# Shaping a minibinder against epoxyqueuosine reductase QueH

The target was QueH from Desulfovibrionaceae, an epoxyqueuosine reductase that completes the synthesis of the modified tRNA nucleoside queuosine.

Target sequence: MTRRILLHLCCGPCAIAPLLRLTEAGWSVVGLFANDNIQPAAEWLRRRDGAAQVAQRLGIALHSDAYDPLPHMRRSLADPAGRCRPCWAERLNRSAAKARELGCDAFTSSLLYSKYQDHAAITALGEAAAASHGVAFHYADYRVHWDEGIALSRAWDIYRQPYCGCILSELDRYAKKLRRPPDVGKAQEASGGRGFAPDPTGGMIPPDPSLGKVV

The site spanned Q39 to R46, the helix carrying L70, M73, R74 and L77, and a stretch from I167 to P181. The starting binder, 70 residues long, laid its first helix mainly against the L70 helix and its first strand across P40, I167 and L171.

Starting binder: QKKLSEETIDAVVDVIYYYYYYYDDDDDDNFIERFFIYINDDGSEVEIYIYDKDGDVETITIKGGKVYYQ

Computed backbone of the complex, before any changes:
């Protein structure tokens, strides 16, 4: 009997390596795109479309929850420094709930692919979500496949995002030096000229002096 | 980092709601392409930069619970 697992996709590129590993392990995978942290709606649509491209190429069904950014926005504004743990918790809890609803044997997340996010915290929050919803959390360390995921996302021309997606930006620490971020949207749309690829999970990326630090 | 007042949070959310729901009733030209929110060090001022698909930018400042456009 084939085990079913729900994979939460934070983006297209971040899901490639987890999907390949789960398929190799004999799982029947169903995907979920549920990422209310992504702002604005245009970026959410771009990341959803990228996730859909990966799902289609690898032959899995993809569920997409309605986009409701307000709760994340309010929490992030109330505690900007501490916003990431509630963000991870919300997405992992929604994944566990969806996995239970669909009758999956387990759930996991492409958040486990990120080299830049707090892997131990994400793991602990996944286990807590599993306990709360009565569905198993499947842990694997997908960070070891980082280079493969990047290479395939480029070969498949999957949208790769330049920042974590969160509405807050640490650019306010650089606003006085920059006076405004006039090049952030246009430069990122017109160029990919840096030699460093963004974190495909939507996590924090290394600072770019022209863009400031992404929160 | 300074925590924002509930009044300021409500103002920021109201501004974003306005641009999501009152400006874009099926007109792709009014669709928010990007935005950024910057908070000064003491939380007394929030700046919101809203870009459309043509790269035009609108700046909103929230200070003392009041909203200032441009």
């Amino acid at each position: 009997m084939t085990r079913r697992i729900l994979l939460h996709l934070c983006c297209g590129p971040c899901a490639i390596a987890p999907l390949l590993r789960l398929t190799e392990a004999g799982w029947s995978v169903v995907g979920l795109f549920a990422n209310d942290n992504i702002q604005p709606a245009a970026e959410w649509l771009r990341r959803r479309d990228g996730a859909a491209q990966v799902a289609q190429r690898l032959g899995i069904a993809l569920h997409s929850d309605a986009y409701d950014p307000l709760p994340h926005m309010r929490r992030s504004l109330a505690d900007p420094a501490g916003r990431c743990r509630p963000c991870w918790a919300e997405r992992l809890n929604r994944s566990a709930a969806k996995a239970r609803e669909l009758g999956c044997d387990a759930f996991t997340s492409s958040l486990l692919y990120s080299k830049y996010q707090d892997h131990a915290a994400i793991t602990a929050l996944g286990e807590a979500a599993a306990a709360s919803h009565g569905v198993a959390f499947h842990y694997a360390d997908y960070r070891v496949h980082w280079d493969e995921g990047i290479a395939l996302s480029r070969a498949w021309d999957i949208y790769r995002q330049p920042y974590c997606g969160c509405i807050l930006s640490e650019l306010d620490r650089y606003a006085k030096k920059l006076r405004r971020p006039p090049d952030v949207g246009k430069a990122q749309e017109a160029s990919g000229g840096r030699g460093f690829a963004p974190d495909p999970t939507g996590g924090m990326i290394p600072p770019d002096p022209s863009l400031g630090k992404v929160v | 980092q300074k925590k924002l007042s509930e009044e300021t949070i409500d103002a920021v959310v109201d501004v974003i709601y306005y641009y999501y729901y009152y400006y874009d009733d099926d007109d792709d030209d009014n669709f928010i392409e990007r935005f950024f929110i910057y908070i000064n060090d003491d939380g007394s001022e929030v700046e919101i930069y809203i870009y459309d698909k043509d790269g035009d930018v609108e700046t909103i400042t929230i200070k003392g619970g009041k909203v200032y456009y441009q």

All structures and binding effects here were model predictions, and experiments might show something different. Each mutant was built on the best design so far and compared with it.

## The N-terminus and first strand

The first mutant was Q1L, and predicted binding was essentially unaffected. In the binder's N-terminal loop, glutamine had only grazed the target's P80, whereas leucine packed against it in a shifted pose. A nonpolar contact at a chain end may have been too peripheral to matter, and Q1 stayed.

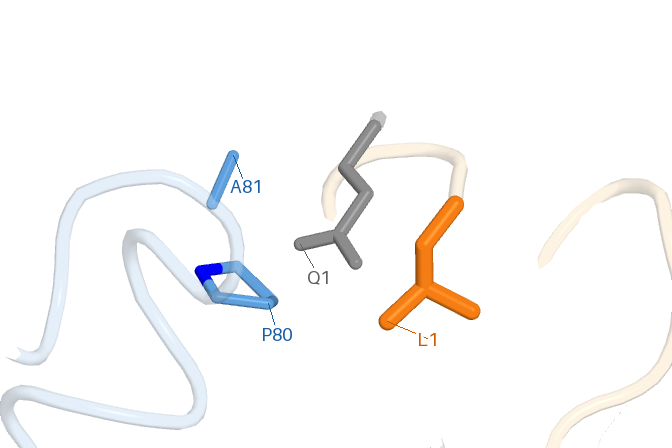
Q1L beside target P80 and A81, with the old side chain in gray, the new one in orange and target residues in blue. Dashes in these pictures mark polar contacts in a single prediction; the text counts only contacts that most of the models share.

Under E33T/R34D/Y69F, the modelled interaction stayed about the same. On the first strand, threonine gave up E33's salt bridge to target R46, and D34 put a negative charge near target E170. Both looked unfavorable, though binder F36 gained packing on E170, which may have compensated. Position 69, on the fourth strand, had no lasting contact either way. The mutant was set aside.

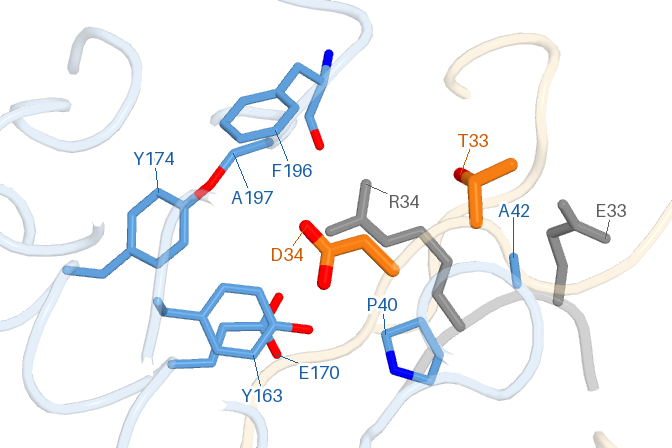
R34D and E33T with target residues including P40, A42 and E170.

Y38Q left the binder about equally potent in the prediction and was not kept. This first-strand tyrosine had brushed the target's L171 and P181, and glutamine merely brushed L178, so there seemed to be little packing to lose.

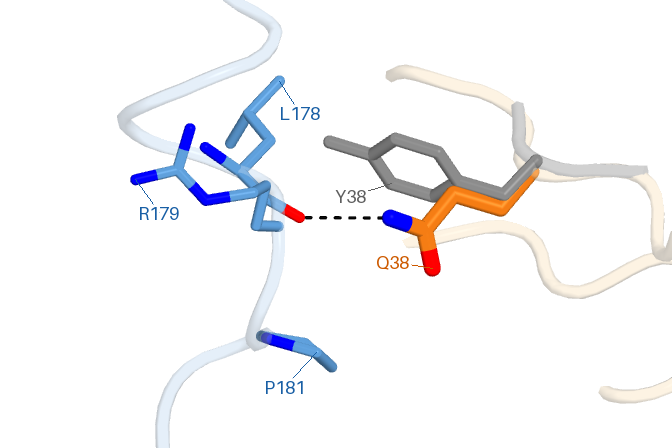
Y38Q near target L178, R179 and P181, with the old binder laid onto the new pose.

## The long loop and the body of the fold

Y21T/N30L improved predicted binding. In the loop after the binder's first helix, N30 had made no stable contact, but leucine packed on the target's A41, A42 and L45, small or aliphatic side chains that suit a nonpolar partner. Helix position 21 stayed off the interface. Leucine was the more visible explanation, although the pose moved and the substitutions were not tested separately. Both were carried forward.

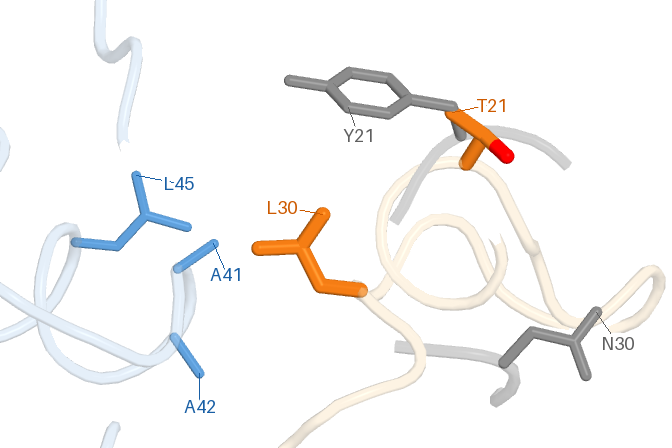
N30L and Y21T with target A41, A42 and L45, the old binder overlaid on the new pose.

As for D52F, the binder ended up with weaker computed binding. Neither side chain at this second-strand position held a contact with the target. In the altered pose, binder R34 gained a salt bridge to target E170, but binder Y20 lost target P40 and binder F35 lost target Q39 and M73. The cost appeared indirect, and D52 stayed.

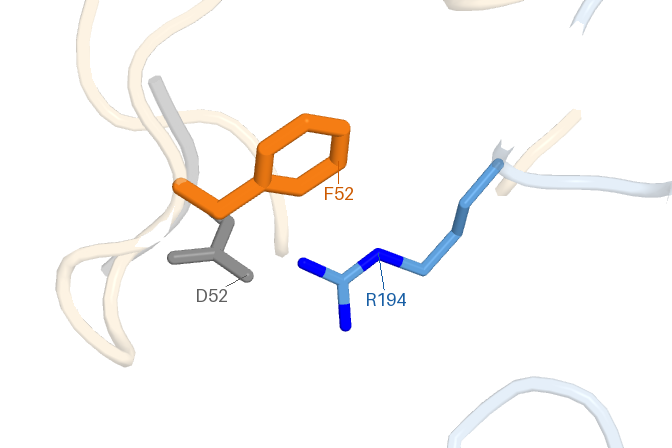
D52F and target R194, with the old binder laid onto the new pose.

V13Y/F36L/G55Y came back with a large drop in predicted binding. No reliable pose emerged, so the new contacts could not be read. The helix residue V13 had nestled among target L70, M73 and R74, where tyrosine may have been too big. However, F36 had packed on target L178, and replacing the third strand's G55 could have strained the fold. All were discarded.

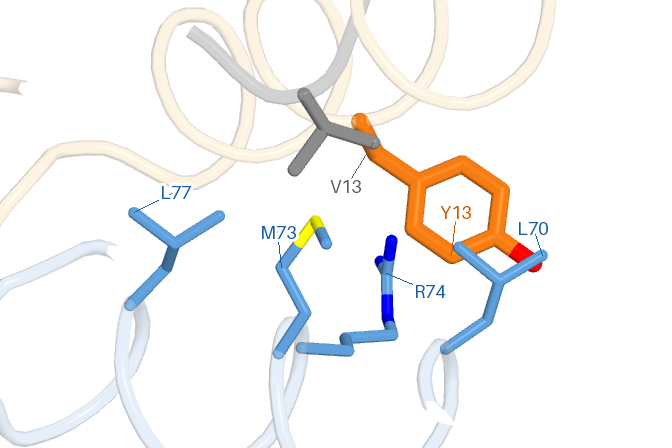
V13Y among target L70, M73, R74 and L77.

Next came V12L/Q70W, which greatly diminished predicted binding and was also dropped. The binder's V12 had packed on target L77, and its C-terminal Q70 on target G185. Both replacements added bulk at existing contacts, so crowding was plausible, but the model found no dependable pose in which to check.

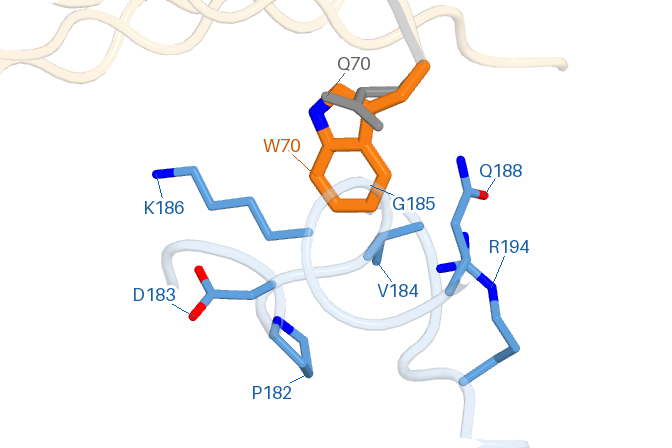
Q70W near target V184, G185 and K186, with the mutant laid onto the earlier design's pose.

## Polar contacts around the target's Q39 and R46

With E33Y, the modelled interaction was less favorable, and glutamate stayed. Tyrosine packed against target R46 in place of the salt bridge, and binder Y20 lost its packing on target L70, while binder R34 and F36 picked up target E170. The mutant containing E33T had lost the same bridge without a clear penalty, so the bulky ring and the accompanying shift may have mattered more than charge.

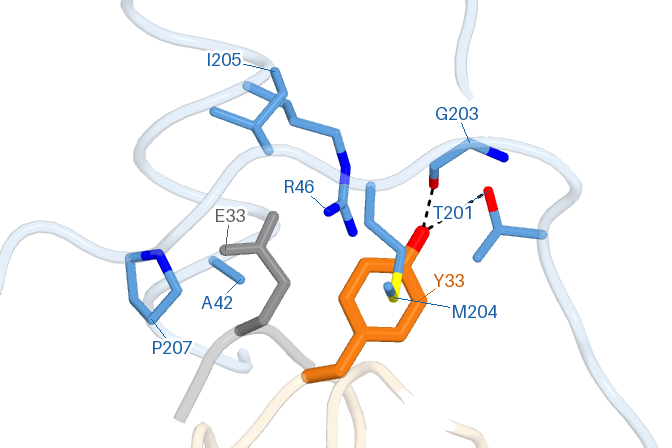
E33Y with target residues including A42 and R46.

Y20N made the binder far more potent in the prediction. At this position on the first helix, tyrosine had packed on target P40, A41 and L70. Asparagine kept P40 and hydrogen-bonded to both Q39 and the backbone of A41. A short amide can donate and accept hydrogen bonds, which likely suited this polar spot.

As the binder resettled, its I16 reached target I167 and its R34 and F36 engaged target E170, though its F35 lost target M73. This became the best design so far.

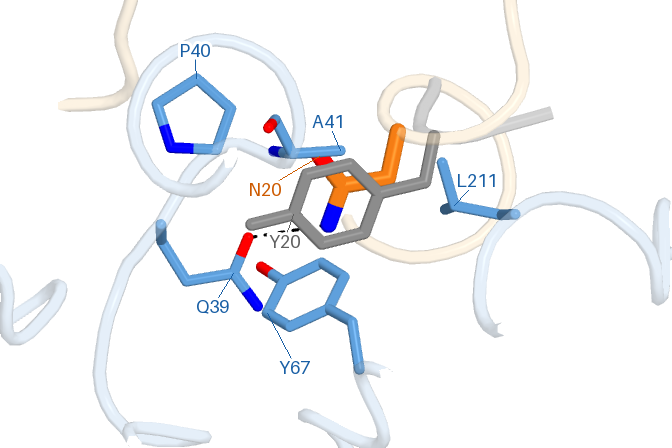
Y20N beside target Q39, P40 and A41, with the old binder laid onto the new pose.

## The helix, the loop and their neighbors

Y22N/E58D impaired predicted binding and was not retained. Neither position, on the binder's first helix and third strand respectively, had a persistent target contact before or after. The pose shifted and binder I39 lost its packing on target L171, but the contacts explained little beyond that.

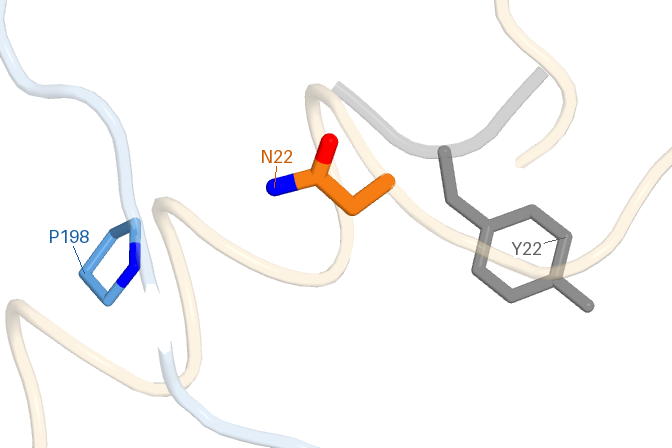
Y22N and target P198, with the old binder overlaid on the new pose.

As for D26P/D28S/R34Q, computed binding ended up far worse. Binder R34 had packed on target Y163 and formed a salt bridge with E170, whereas neutral glutamine only skimmed P40 and Y163. Loop positions 26 and 28 remained out of contact, and binder N20 and L30 lost packing along target P40 to A42, despite gains by binder F31 and Y38. Losing the bridge may have hurt in this pose, but so might reshaping the loop. The set was dropped.

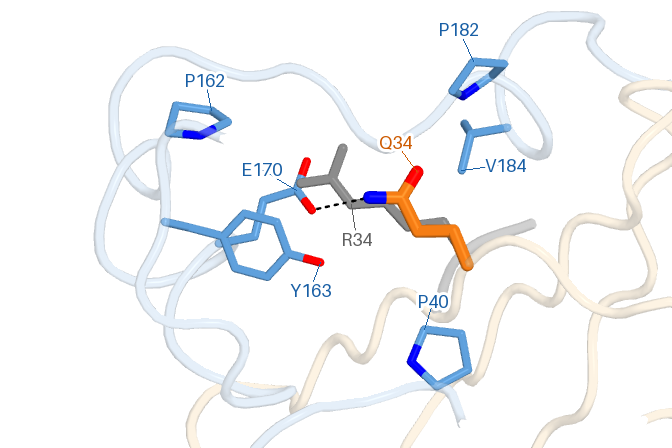
R34Q with target residues including P40, Y163 and E170.

Y17D/D24Y/I32V raised predicted affinity. In the binder's loop, valine packed on target P40, which isoleucine had hardly reached, while position 24 made no steady contact. On the helix, aspartate still lay against target L70 as tyrosine had. Binder F36 and I39 lost packing on target Y174 and L171, respectively. A closer fit at P40 may have helped, but no substitution could be credited alone, and all were carried forward.

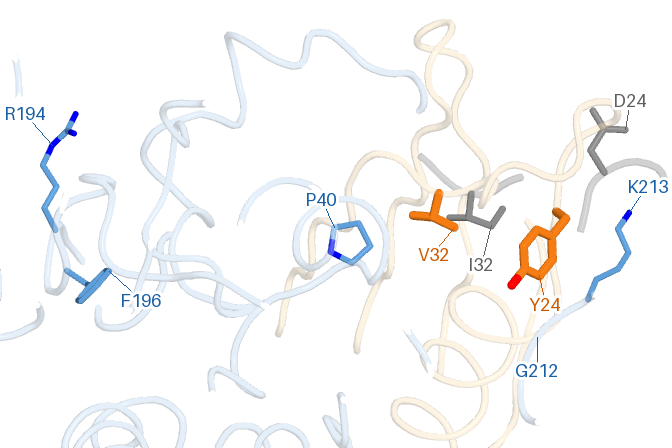
I32V and D24Y with target residues including P40, R194 and F196.

Next was D10N/D28I, which left predicted binding about where it had been. On the helix, asparagine replaced D10's salt bridge to target R74 with a hydrogen bond. In the loop, isoleucine found target P206 where aspartate had had no regular partner. The changes may have offset each other or both been minor, and neither was kept.

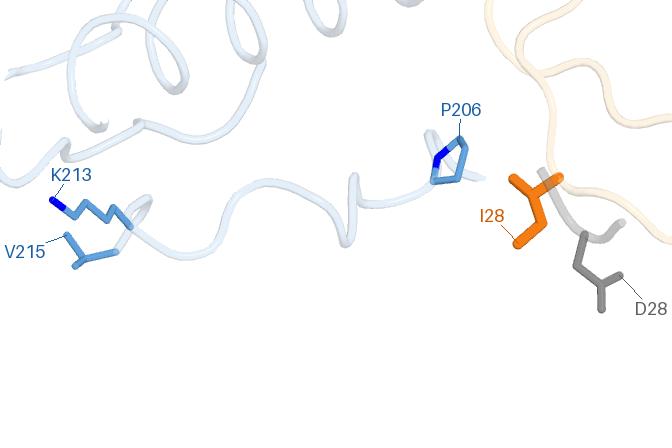
D28I near target P206, K213 and V215.

Under D26P/F36M, the modelled interaction was more favorable. Binder D26 had made no lasting contact, but proline packed on target A42 and R46. On the strand, F36 had packed on target E170, L178 and V184, while methionine only grazed R179.

The interface also rearranged. Binder L30 left target A41 and A42 for F196, and binder N20 lost its packing on target P40. Meanwhile, binder Y24 reached target L45 and binder Y18 hydrogen-bonded to the backbone of target A197. Proline restricts a backbone and may have helped set the loop, but D26P had also appeared in a much weaker mutant, so any benefit probably depended on context. The pair was adopted.

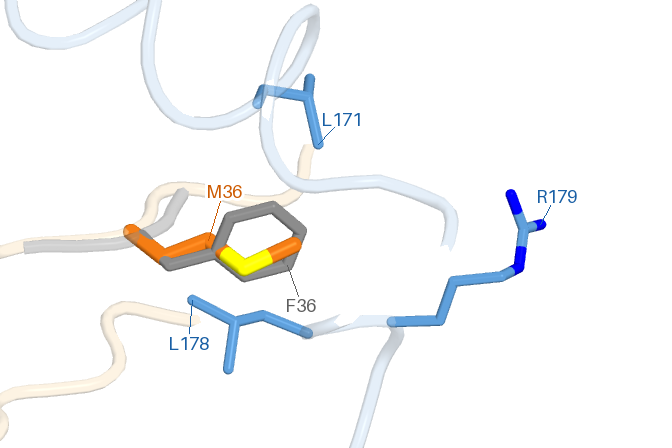
F36M near target L171, L178 and R179, with the old binder laid onto the new pose.

## The target's loop around F196

L30N/F31P/R34I sharply reduced the binder's predicted potency and was discarded. Its L30 had packed on target G195 and F196, but asparagine only brushed R194, and proline lost F31's contact with target A42. Position 34 was marginal with either side chain. The pose changed, with binder Y18 losing target A197 and P198 and binder I16 losing target I167. Removing large nonpolar loop residues was a likely cause, and proline may also have distorted the backbone.

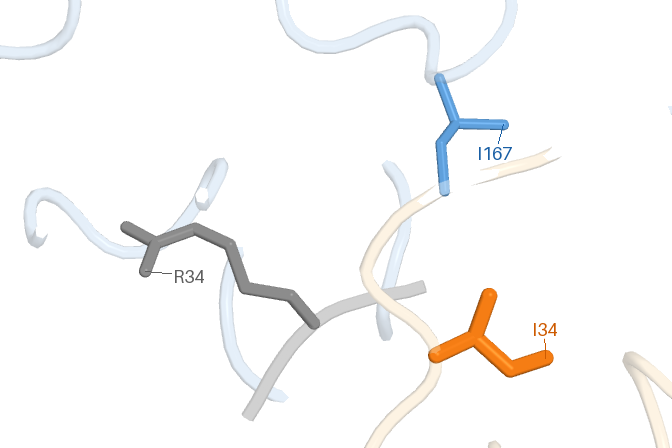
R34I and target I167, with the old binder overlaid on the new pose.

E33N/F35Y/Y68W made no appreciable difference to predicted binding and was not adopted. Asparagine held target R46 through a hydrogen bond instead of a salt bridge. Tyrosine preserved F35's packing on target P40 and I167 and added Q39, while position 68 on the fourth strand stayed out of contact. The first strand seemed to tolerate changes that kept its partners engaged.

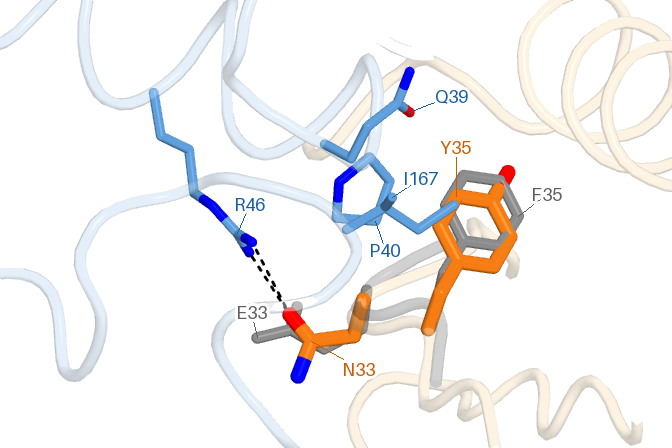
F35Y and E33N with target Q39, P40, R46 and I167.

As for Y19D/F31I, the binder ended up with far weaker computed binding. The helix residue Y19 had packed on target F196, whereas aspartate just reached R194, and isoleucine lost F31's contact with target A42. Binder D56 and V57 found target A197 in the new pose, but binder Y18 lost its hold on A197, P198 and D199. A small charged group was probably a poor substitute for a ring against phenylalanine, though F31I may have contributed too. Both aromatics stayed.

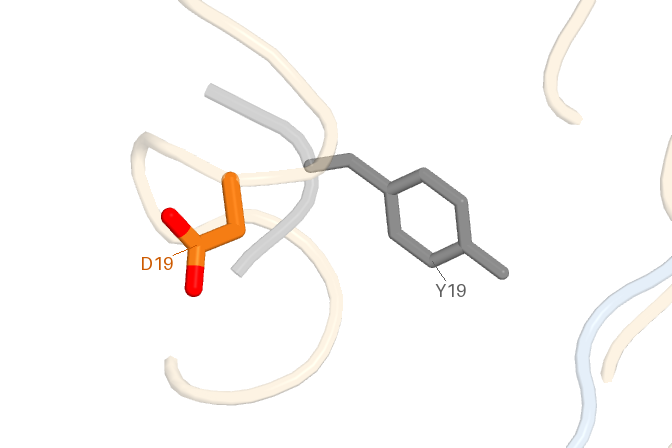
Y19D, with the old binder laid onto the new pose and no target residue close enough to be drawn.

N20M/I37Y/Y49Q brought a steep fall in predicted affinity and was rejected. Methionine could not reproduce N20's hydrogen bonds to target Q39 and A41, and packed on target Y67 and P69 instead. Tyrosine at 37 still met target I167, but glutamine lost the packing of second-strand Y49 on target R180 and P181. Binder I16 and Y18 lost contacts as well. The result fit the earlier gain from Y20N, although the other substitutions could have shared the blame.

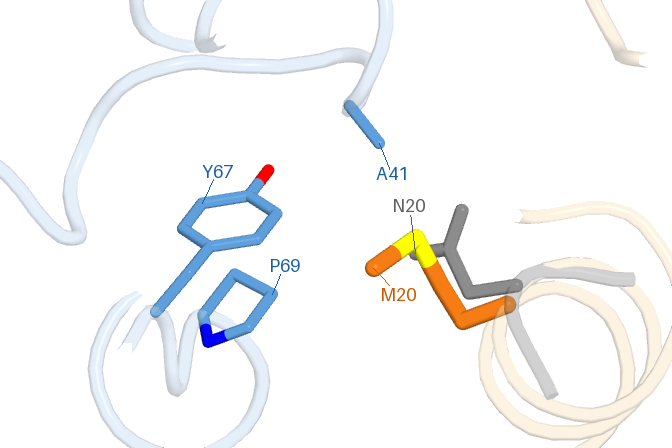
N20M with target A41, Y67 and P69, the old binder laid onto the new pose.

## What the target wanted from a binder

The best design overall was the mutant that added D26P/F36M, carrying Y17D/Y20N/Y21T/D24Y/D26P/N30L/I32V/F36M in total. Its predicted binding was far better than the starting binder's, with a confidently modelled interface.

Final binder: QKKLSEETIDAVVDVIDYYNTYYYDPDDDLFVERFMIYINDDGSEVEIYIYDKDGDVETITIKGGKVYYQ

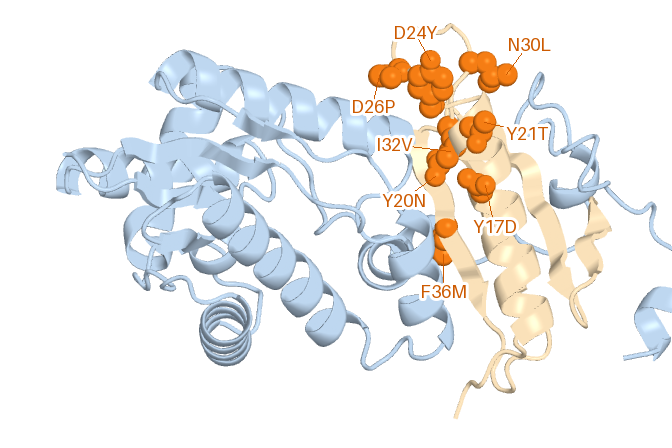
The final complex, with the target in pale blue, the binder in pale orange and side chains that differ from the start as orange spheres.

The predictions most clearly favored a short amide at binder position 20, hydrogen-bonded to target Q39 and the A41 backbone. Around it, the best design used aliphatic residues, I9, V12, V13 and I16, against the target helix from L70 to A78. Its F35 and I37 covered target I167, and its Y49 lay on target R180 and P181.

The predictions also favored aromatic and nonpolar side chains facing the target's loop around F196, with binder Y19, L30 and V32 on F196 and binder Y18 along A197 to P200. Binder P26 and F31 covered target A42. Most of this evidence came from combined substitutions or final contacts, so individual contributions remained uncertain. Opposite target R74 and R46, binder positions 10 and 33 carried acids, though mutants with asparagine fared about as well.

The changes to avoid, by these predictions, were tyrosine at binder position 33 and phenylalanine at 52, each unfavorable on its own. Less certainly, the models disfavored extra bulk at 12 and 13, losing the amide at 20, and stripping the large side chains from 19, 30, 31 and 49.